# Mutating an antibody Fv against a bacterial phosphatase-like domain

The surface this antibody covers combines a helical face, carrying aromatic and charged side chains, with neighboring loops rich in small polar residues. It belongs to a bacterial beta-lactamase hydrolase-like protein phosphatase-like domain-containing protein, possibly just one domain of it. All structures and binding effects here are computed, so they may be mistaken.

Target sequence: MKKVTGCFYVSSQIDVGSVRLAKEQGFDQIICNRPNNEENDQVDYEVIEAEAIDQGLEFNFVPICSGNINLEAIQKTRQLLSEKKKTLAYCRTGTRCITLWACAKASCKCPDKILENVRDAGYNLDYLREFLIDLKPTS

Starting Fv: VH: EVQLQQSGAELVKPGASVKISCKASGYDITSYNMNWVKQSRGKSLEWIGYIMPLVGYTNYNQRFKGKATLTVDKSSSTAYIQLNSLTSEDSAVYYCARDTDEEHGVLAYWGQGTSVTVSS VL: DIVMTQTTSSLSASLGDRVTISCRASQDINNELNWYQQKPDGTVKLLLYYASSLQSGVPSRFSGSGSGTDYSLTISNLEPEDIATYYCQQRNTLPLTFGGGTKLEIK

Computed backbone of the complex, before any changes:
Amino acid sequence: MKKVTGCFYVSSQIDVGSVRLAKEQGFDQIICNRPNNEENDQVDYEVIEAEAIDQGLEFNFVPICSGNINLEAIQKTRQLLSEKKKTLAYCRTGTRCITLWACAKASCKCPDKILENVRDAGYNLDYLREFLIDLKPTS
Amino acid sequence: EVQLQQSGAELVKPGASVKISCKASGYDITSYNMNWVKQSRGKSLEWIGYIMPLVGYTNYNQRFKGKATLTVDKSSSTAYIQLNSLTSEDSAVYYCARDTDEEHGVLAYWGQGTSVTVSS
Amino acid sequence: DIVMTQTTSSLSASLGDRVTISCRASQDINNELNWYQQKPDGTVKLLLYYASSLQSGVPSRFSGSGSGTDYSLTISNLEPEDIATYYCQQRNTLPLTFGGGTKLEIK
């Protein structure tokens, strides 16, 4: 798990044991950004969802293809993050999760600060700088 | 298997425009950014820009703003670069190159290159 | 823009040799450095990424090292198929930039 902010963490693929640990660590929701069937041994999101429900965590499925961004996923992510819930998001490597976080925060956080948070979490989204600037609500 | 097949060589006059195609196969073209790279004879590689194919967003190297236009036709799985107001300085080989699965700017798959020659 | 410098523009070596190609960045690029091979026919292939990670299908005689501003590509046990031009490229900051290339010839 890699910390992006005090209330948002990203991870590679998780298992049911990770869901129990997330509950113990005070997480309120899990977001899955990974479609099923990307790898042979991948845990289906429904298995993670079932364990999240058993633990009293919210679960949201917001899948995107590897490395691709769409406006519907950004809008849904923005909605899910607006409630100040401690959130664990996962995909294959965490890259999709932190990308959607960055795009979702572009409306309320300056791109330099967003990209700094991303680098501190061990990722590099510099290529998105202009896109993050352009996501400001002018349309 | 991922493959990028580019259109053939172009011989054009100064002032004209040219459009080079890059047909993607073996993956969904909307899933990864496409880059374009220029190589003038005997010189290094210059990055032109990228396109996010799903949303059509483009980012250009400042040196190529106004010169190059990147587009994608999702239905034909084909990316394009259009070069405008051609001069002899635009004579080069142009490559399309796709990002690796998770990282922008790691150019894992390359087209074979398209030679553009601008002569009067 | 981050300037990538390969001070050696060409070099010759014998089969079986160990060859090292240097690349210097104008600022710290945090290991965000890739290496490409361009064959004489113009085909381009990714060799290494993140300074030292070997791309799938690339022979283990290729290796990368370095940090900060100074990076190198090493080819051990040089083979005839290694006749090519080698480019470094950074992805730390847009625009993506390439070194000038190092042309490798076999004596």
């Amino acid at each position: 798990m890699k910390k992006v902010t005090g209330c948002f963490y990203v991870s590679s693929q998780i298992d049911v044991g990770s869901v129990r640990l997330a509950k113990e660590q005070g997480f309120d929701q899990i977001i899955c950004n990974r479609p099923n069937n990307e790898e042979n041994d991948q845990v289906d999101y429904e298995v993670i969802e079932a364990e999240a429900i058993d633990q009293g965590l919210e679960f949201n499925f917001v899948p995107i293809c590897s490395g691709n961004i769409n406006l519907e996923a950004i809008q849904k992510t923005r909605q899910l993050l607006s409630e100040k819930k401690k959130t664990l998001a996962y995909c294959r490597t965490g890259t999709r999760c932190i990308t959607l976080w960055a795009c979702a925060k572009a409306s309320c956080k300056c791109p330099d600060k967003i990209l700094e948070n991303v680098r501190d979490a061990g990722y590099n989204l510099d290529y998105l700088r202009e896109f993050l600037i352009d996501l400001k609500p002018t349309s | 298997e991922v493959q990028l097949q580019q259109s053939g060589a172009e011989l054009v006059k100064p002032g004209a425009s040219v459009k080079i195609s890059c047909k993607a196969s073996g993956y969904d073209i909307t899933s990864y950014n496409m880059n374009w790279v220029k190589q003038s004879r005997g010189k290094s590689l210059e990055w032109i820009g990228y396109i996010m194919p799903l949303v059509g967003y483009t980012n250009y190297n400042q040196r190529f703003k106004g010169k190059a236009t990147l587009t994608v036709d999702k239905s034909s799985s084909t990316a394009y670069i259009q070069l405008n107001s051609l001069t002899s300085e635009d004579s080069a080989v142009y490559y399309c190159a796709r990002d690796t699965d998770e990282e922008h700017g790691v150019l894992a798959y390359w087209g074979q290159g398209t030679s553009v020659t601008v002569s009067s | 823009d981050i300037v990538m410098t390969q001070t050696t523009s060409s070099l010759s070596a014998s089969l079986g040799d160990r060859v090292t190609i240097s690349c210097r960045a104008s600022q710290d690029i945090n290991n965000e450095l890739n290496w490409y091979q361009q064959k004489p026919d113009g085909t381009v292939k990714l060799l290494l990424y993140y300074a030292s990670s070997l791309q799938s299908g690339v022979p283990s005689r290729f290796s990368g090292s370095g940090s900060g501003t100074d990076y190198s590509l090493t080819i051990s046990n040089l083979e005839p198929e290694d006749i090519a031009t080698y480019y470094c490229q950074q992805r730390n900051t847009l625009p993506l930039t390439f070194g000038g290339g190092t042309k490798l010839e076999i004596k």

Numbering is sequential along each chain, rather than following an antibody scheme. Heavy-chain CDR-H1 lies along the target's S66–N68 loop, CDR-H2 spans N68–N70 and the Y127–D134 helix, and CDR-H3 reaches R92, R96 and Y127. The light chain meets R119, N124, D126 and Y127.

Each design is made from, and compared with, the incumbent, meaning the best design up to that point.

## 1. Heavy-chain Y57L

Y57, in CDR-H2, rests against target F131 and D134 and hydrogen bonds to D134 and the backbone of E130 and F131. Looking at Y57L, the predicted binding verdict is strongly unfavorable.

The complex cannot be modeled reliably, so leucine's contacts are unknown. It has neither a ring nor a hydroxyl, and this stretch of helix probably needs tyrosine's combination of flat surface and polar tip.

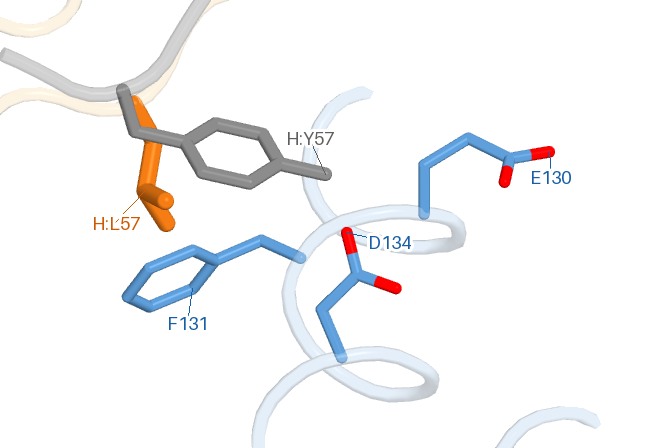
Heavy-chain Y57L laid onto the earlier design's pose, with the old side chain in gray, the new one in orange, and target E130, F131 and D134 in blue. Here and below, any dashes link polar atoms that lie close in one sampled model; the text goes by what most predictions agree on, which may be fewer bonds.

## 2. Heavy-chain E102Y and light-chain E32N

E102, in CDR-H3, forms salt bridges with target R92 and R96 and a hydrogen bond to T93. E32, in CDR-L1, touches and hydrogen bonds to target N124. According to the prediction, this variant binds much worse than the incumbent.

No dependable binding geometry emerges. Putting a bulky neutral ring where an acid pairs with two arginines is a plausible cause, but the shorter light-chain residue could also contribute.

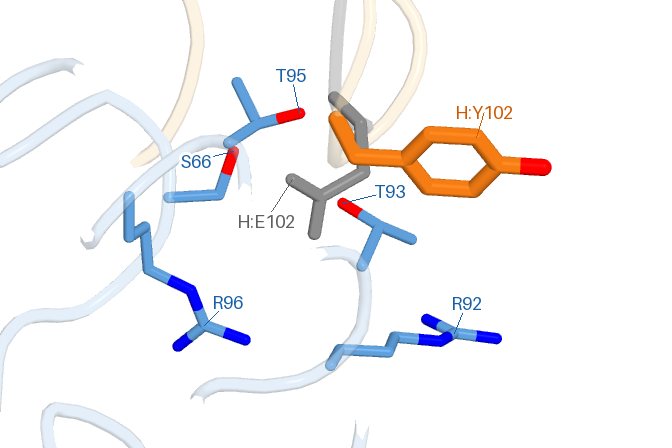
Heavy-chain E102Y beside target S66, R92, T93, T95 and R96.

## 3. Heavy-chain Y50W

Y50, in CDR-H2, lies against target Y127 and hydrogen bonds to its backbone. The modeled complex suggests that Y50W greatly loosens binding.

The antibody's placement becomes uncertain. Tryptophan is still aromatic, but its larger ring may not fit, and it has no hydroxyl to reproduce the bond.

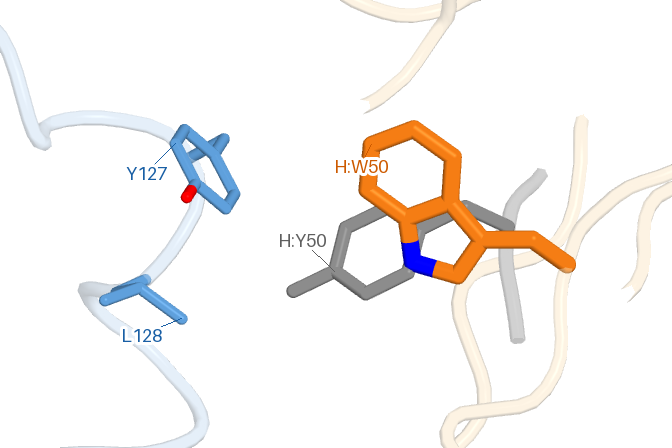
Heavy-chain Y50W beside target Y127 and L128.

## 4. Heavy-chain Y50L

Here the same tyrosine, with its ring contact and backbone bond to target Y127, becomes leucine. The predicted verdict is destabilizing for binding, though less so than with tryptophan.

L50 still touches Y127 but loses the hydrogen bond. Heavy-chain S31, M52 and V55 gain contacts with target C65, L128 and F131, respectively, while heavy-chain Y57 lets go of D134 and light-chain E32 loses its bond to N124. Together, the two substitutions suggest that tyrosine's size and hydroxyl both matter.

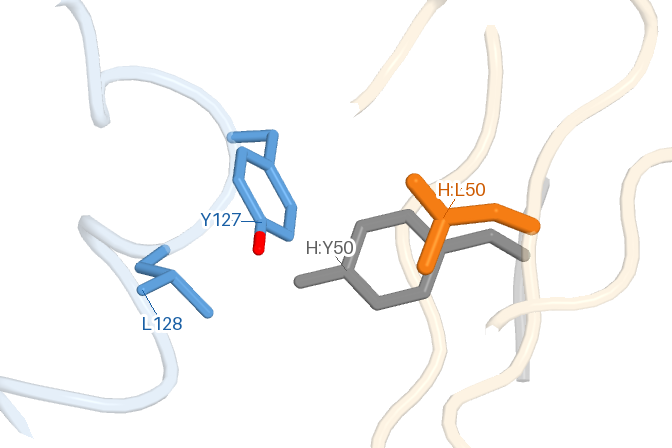
Heavy-chain Y50L beside target Y127 and L128.

## 5. Light-chain T93P

T93, in CDR-L3, only grazes target D126. The T93P variant's predicted affinity falls sharply.

The model cannot place it with confidence, and such a faint contact does not explain the loss. Proline restricts the backbone, however, and may disturb light-chain N92 and L94 on either side, which both bond to the target through their backbones.

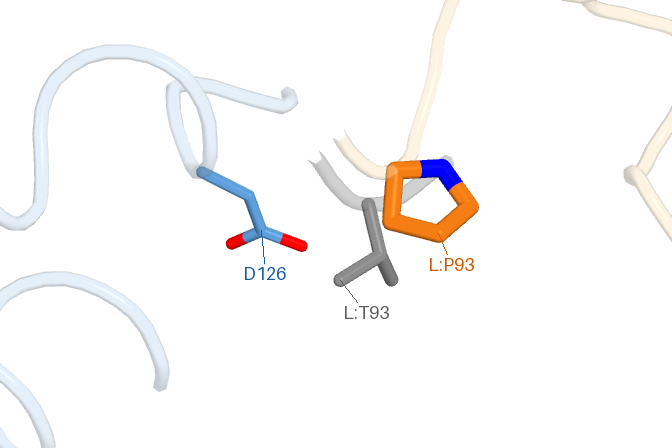
Light-chain T93P beside target D126.

## 6. Heavy-chain M52F and light-chain T93R

M52, in CDR-H2, nestles against target I69 and F131, while light-chain T93 brushes D126. For this pair, the computed binding verdict is strongly unfavorable.

There is no trustworthy complex to inspect. Rigid phenylalanine may crowd a space that flexible methionine can follow, or arginine may disturb CDR-L3 despite the nearby acid. The effects cannot be separated.

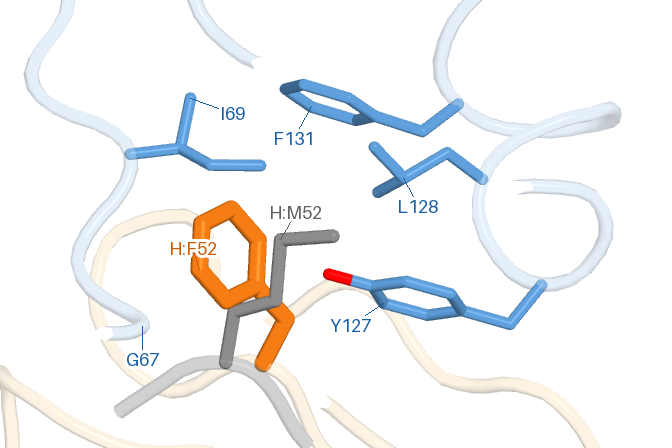
Heavy-chain M52F among target G67, I69, Y127, L128 and F131.

## 7. Heavy-chain Y50F and Y57L

These tyrosines contact and hydrogen bond to the same target helix, Y50 at Y127 and Y57 at E130, F131 and D134. The prediction has the double mutant binding far more weakly than the incumbent.

Its position on the target is unresolved. Both hydroxyls are gone, but Y57L alone already does comparable damage, so this tells us little about phenylalanine at position 50.

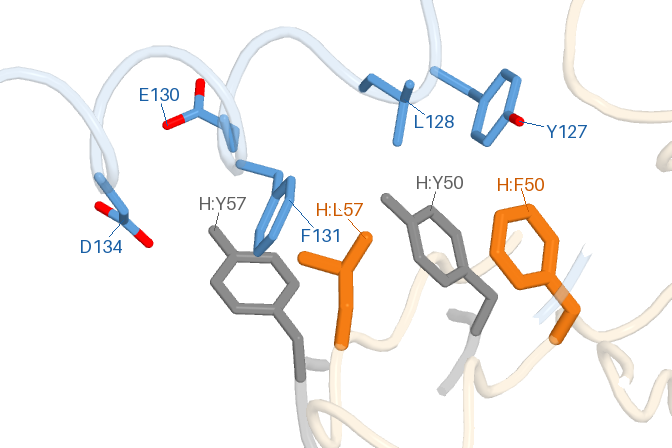
Heavy-chain Y57L and Y50F beside target Y127, L128, E130, F131 and D134.

## 8. Light-chain R91S and N92K

In CDR-L3, R91 hydrogen bonds to the backbone of target N124. N92 bonds to R119 and N124 through its backbone and to R119 through its side chain. Modeling suggests that these mutations loosen binding considerably.

The predicted arrangement is too uncertain to read. Serine probably cannot match arginine's reach, and lysine brings positive charge toward target R119, so either could be responsible.

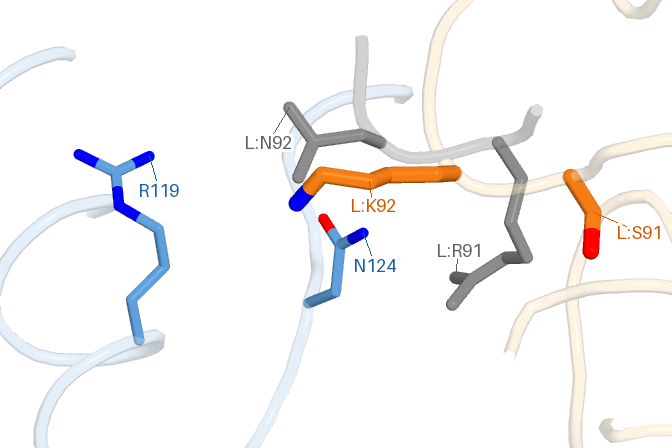
Light-chain N92K and R91S beside target R119 and N124.

## 9. Heavy-chain V55I

V55, in CDR-H2, makes only glancing contact with target I69 and N70. The predicted verdict on V55I is stabilizing for binding, and this design becomes the incumbent.

I55 now reaches target F131. The extra carbon probably extends the hydrophobic contact around that ring while keeping valine's branched shape. The gain comes despite light-chain R91 losing its bond to the N124 backbone.

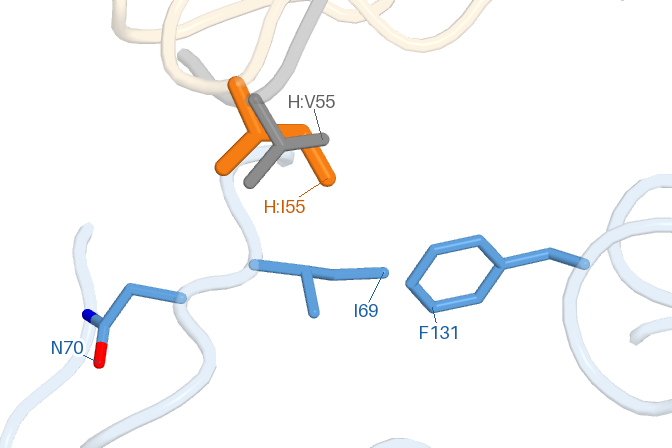
Heavy-chain V55I beside target I69, N70 and F131.

## 10. Heavy-chain Y32L and E102A

In the new incumbent, Y32 of CDR-H1 skims target S66. E102 touches R92 and T93, hydrogen bonds to T93 and forms a salt bridge with R96, but also sits near the like-charged target E38. This variant's expected affinity decreases.

L32 only brushes S66 and G67, and A102 just grazes T95. Losing the acid's interactions likely outweighs any relief from repulsion, although Y32L may share the blame.

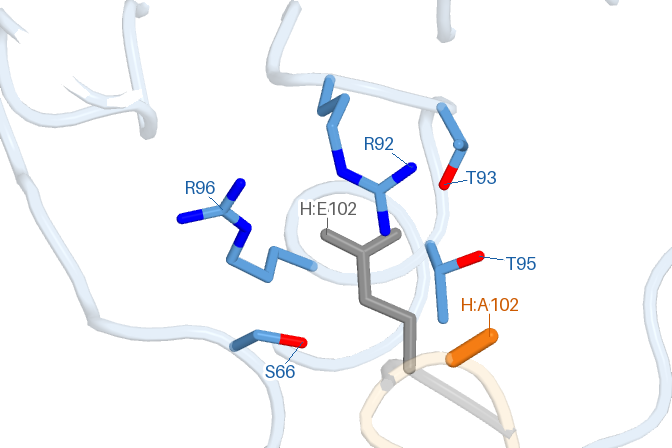
Heavy-chain E102A beside target S66, R92, T93, T95 and R96.

## 11. Heavy-chain L54Y and E102D

L54, in CDR-H2, leans on target N68, while E102 contacts R92, T93 and R96 with E38 close by. Looking at these two mutations, the predicted verdict is favorable, and both carry forward with V55I in the new incumbent.

Y54 covers both N68 and N70. D102 gives up the T93 bond but forms salt bridges with R92 and R96, without the close approach to E38. A broader ring may suit the asparagine loop, and a shorter acid may position its charge better. Neither is tested alone, so the credit belongs to the pair.

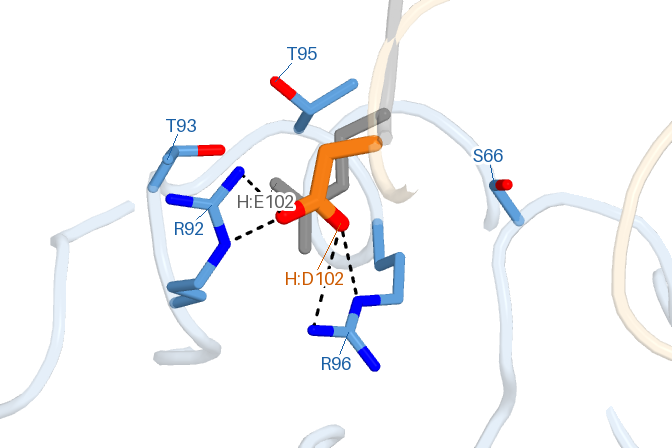
Heavy-chain E102D beside target S66, R92, T93, T95 and R96.

## 12. Light-chain E32W and N92D

E32 touches and hydrogen bonds to target N124, while N92 bonds to R119 and N124. According to the prediction, this variant binds about as well as the incumbent, which stays.

W32 trades the hydrogen bond for contact with both Y123 and N124. D92 keeps the backbone bonds and forms a salt bridge with R119. Light-chain R91 swaps one bond to N124 for another, while heavy-chain M52 loses I69 and Y57 loses its E130 bond. Gains and losses may simply cancel.

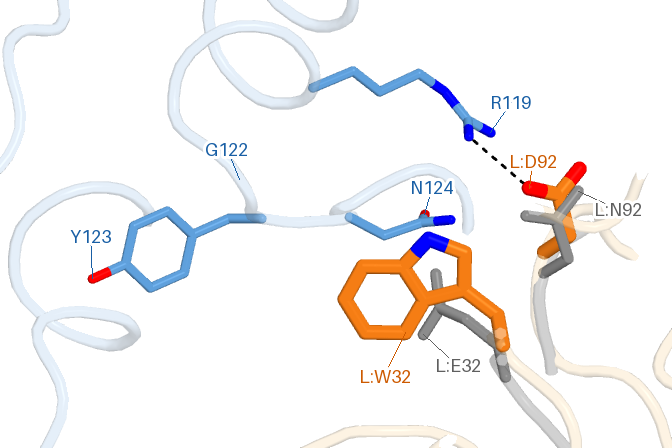
Light-chain N92D and E32W beside target R119, G122, Y123 and N124.

## 13. Light-chain N92D

This isolates the mutation at N92, whose side chain bonds to target R119 and whose backbone bonds to R119 and N124. The modeled complex suggests essentially unchanged binding, so it is not kept.

The backbone bonds persist and the R119 salt bridge forms again, while heavy-chain Y57 loses its E130 bond. Shedding water from a charged group is costly, which may explain why a salt bridge does no better than the hydrogen bond it replaces.

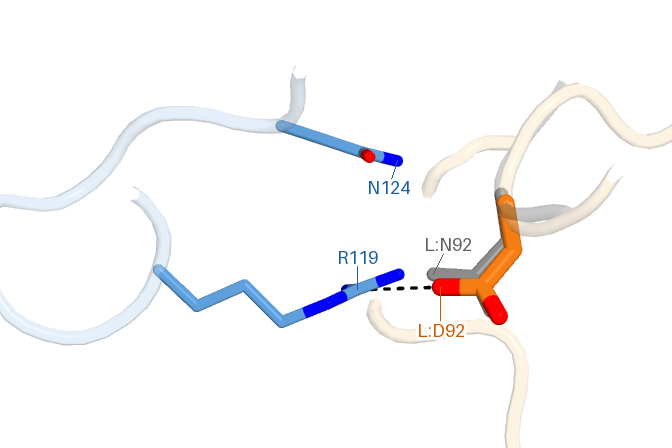
Light-chain N92D beside target R119 and N124.

## 14. Heavy-chain H104P and G105Q

In CDR-H3, H104 sits against target Y127, and G105 has no consistent target contact. The computed verdict is neutral for binding, and the incumbent stands.

P104 touches T95 and Y127, and Q105 also reaches Y127. Meanwhile, heavy-chain M52 loses I69 and E103 loses a hydrogen bond to T95. This loop seems able to cover Y127 in more than one way.

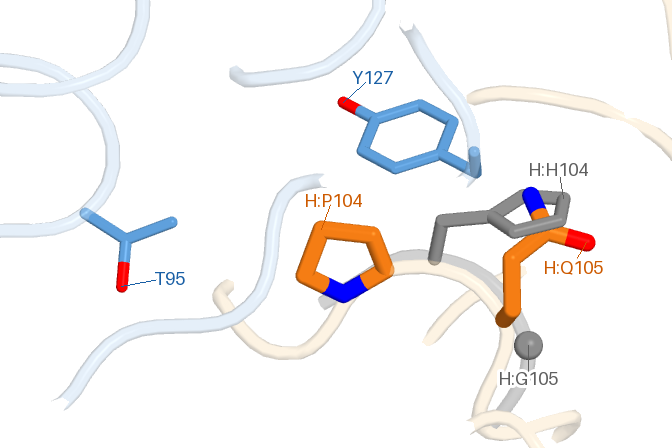
Heavy-chain H104P and G105Q beside target T95 and Y127.

## 15. Heavy-chain M52N

M52 fills the space next to target I69 and F131. The M52N variant's predicted affinity drops steeply.

N52 retains only a faint touch on I69. Heavy-chain Y57 also loses its E130 bond and its snug fit against D134, and E103 loses its T95 bond. A short polar residue probably leaves this hydrophobic patch underfilled, unsettling other contacts too.

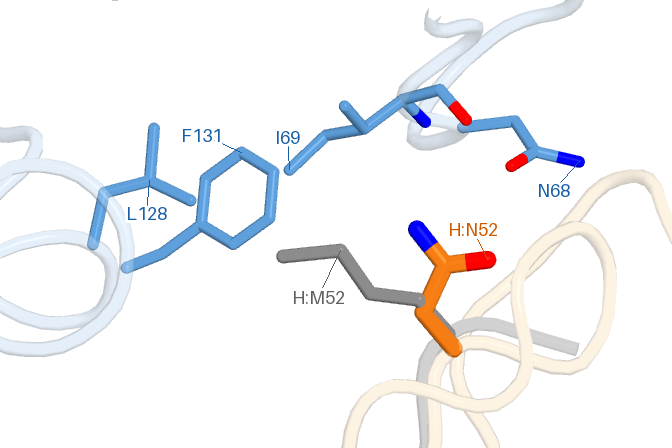
Heavy-chain M52N among target N68, I69, L128 and F131.

## 16. Heavy-chain S31D and light-chain E32W

S31, in CDR-H1, contacts target C65 and shares a backbone hydrogen bond with G67, while light-chain E32 bonds to N124. For this combination, the predicted binding verdict is neutral, and neither mutation is kept.

D31 preserves both interactions and adds a bond to N68. W32 again covers Y123 and N124, and light-chain R91 regains its bond to the N124 backbone. Possibly offsetting this, heavy-chain M52 loses I69, and Y57 loses its E130 bond and close fit against D134.

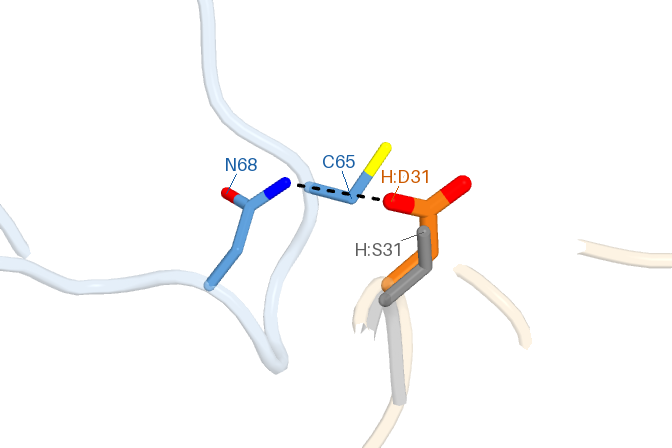
Heavy-chain S31D beside target C65 and N68.

## 17. Heavy-chain I55V and light-chain E32W

I55 now touches target N70 and F131, and light-chain E32 contacts and bonds to N124. The prediction puts this variant roughly level with the incumbent, which remains in place.

V55 just brushes I69, while W32 lies against Y123 and N124. Light-chain R91 exchanges bonds to N124, and heavy-chain Y57 loosens at E130 and D134. Given design 9, you might expect a penalty for returning to valine. Tryptophan may compensate, or isoleucine may matter less alongside Y54 and D102; the contacts do not settle it.

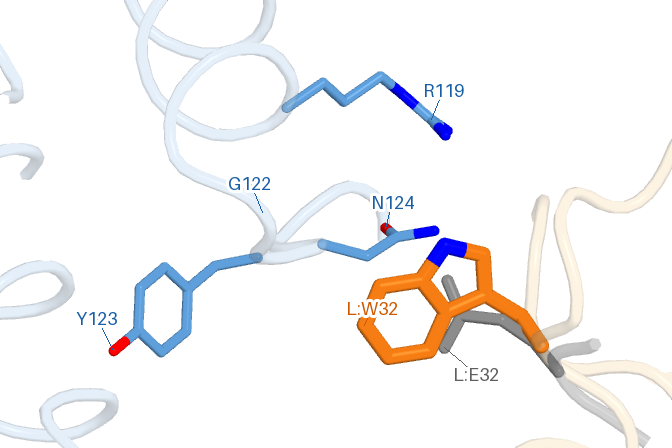
Light-chain E32W beside target R119, G122, Y123 and N124.

## What this target wants from a binder

The best overall is design 11, carrying heavy-chain L54Y, V55I and E102D. It has a confidently modeled interface and is predicted to bind better than the starting Fv.

Final Fv: VH: EVQLQQSGAELVKPGASVKISCKASGYDITSYNMNWVKQSRGKSLEWIGYIMPYIGYTNYNQRFKGKATLTVDKSSSTAYIQLNSLTSEDSAVYYCARDTDDEHGVLAYWGQGTSVTVSS VL: DIVMTQTTSSLSASLGDRVTISCRASQDINNELNWYQQKPDGTVKLLLYYASSLQSGVPSRFSGSGSGTDYSLTISNLEPEDIATYYCQQRNTLPLTFGGGTKLEIK

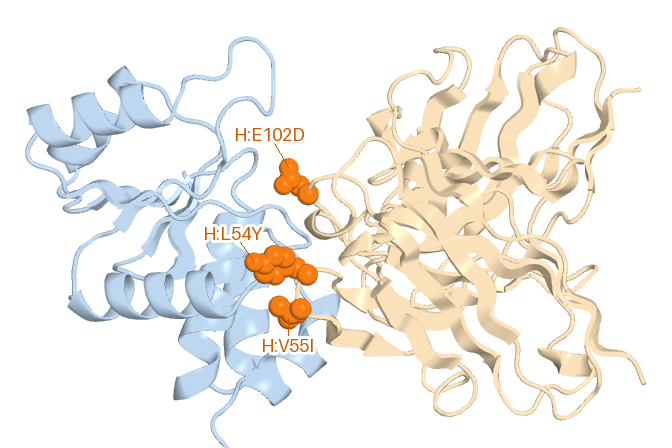
The final complex, with the target in pale blue, the binder in pale orange and side chains that differ from the start as orange spheres.

The predictions favor an interface built on heavy-chain CDR-H2. Tyrosines at 50 and 57 provide both ring contact and hydrogen bonds along the target's Y127–D134 helix. Methionine at 52 supplies a flexible hydrophobic side chain for I69 and F131, supported by isoleucine at 55. They also favor an acid at heavy-chain 102 facing R92 and R96, with the best result coming from aspartate there together with tyrosine at 54 over N68 and N70.

On the light chain, the models favor preserving the CDR-L3 backbone bonds to target R119, N124 and D126, with either asparagine or aspartate at 92. Light-chain 32 and heavy-chain 31, 104 and 105 accept the tested substitutions in the neutral designs, but their new contacts bring no net predicted gain.

The clearest mutations to avoid are heavy-chain Y57L, Y50W, Y50L and M52N, and light-chain T93P. Removing the acid at heavy-chain 102, putting phenylalanine at heavy-chain 52, and placing lysine near target R119 also look risky, though each is seen only alongside another mutation.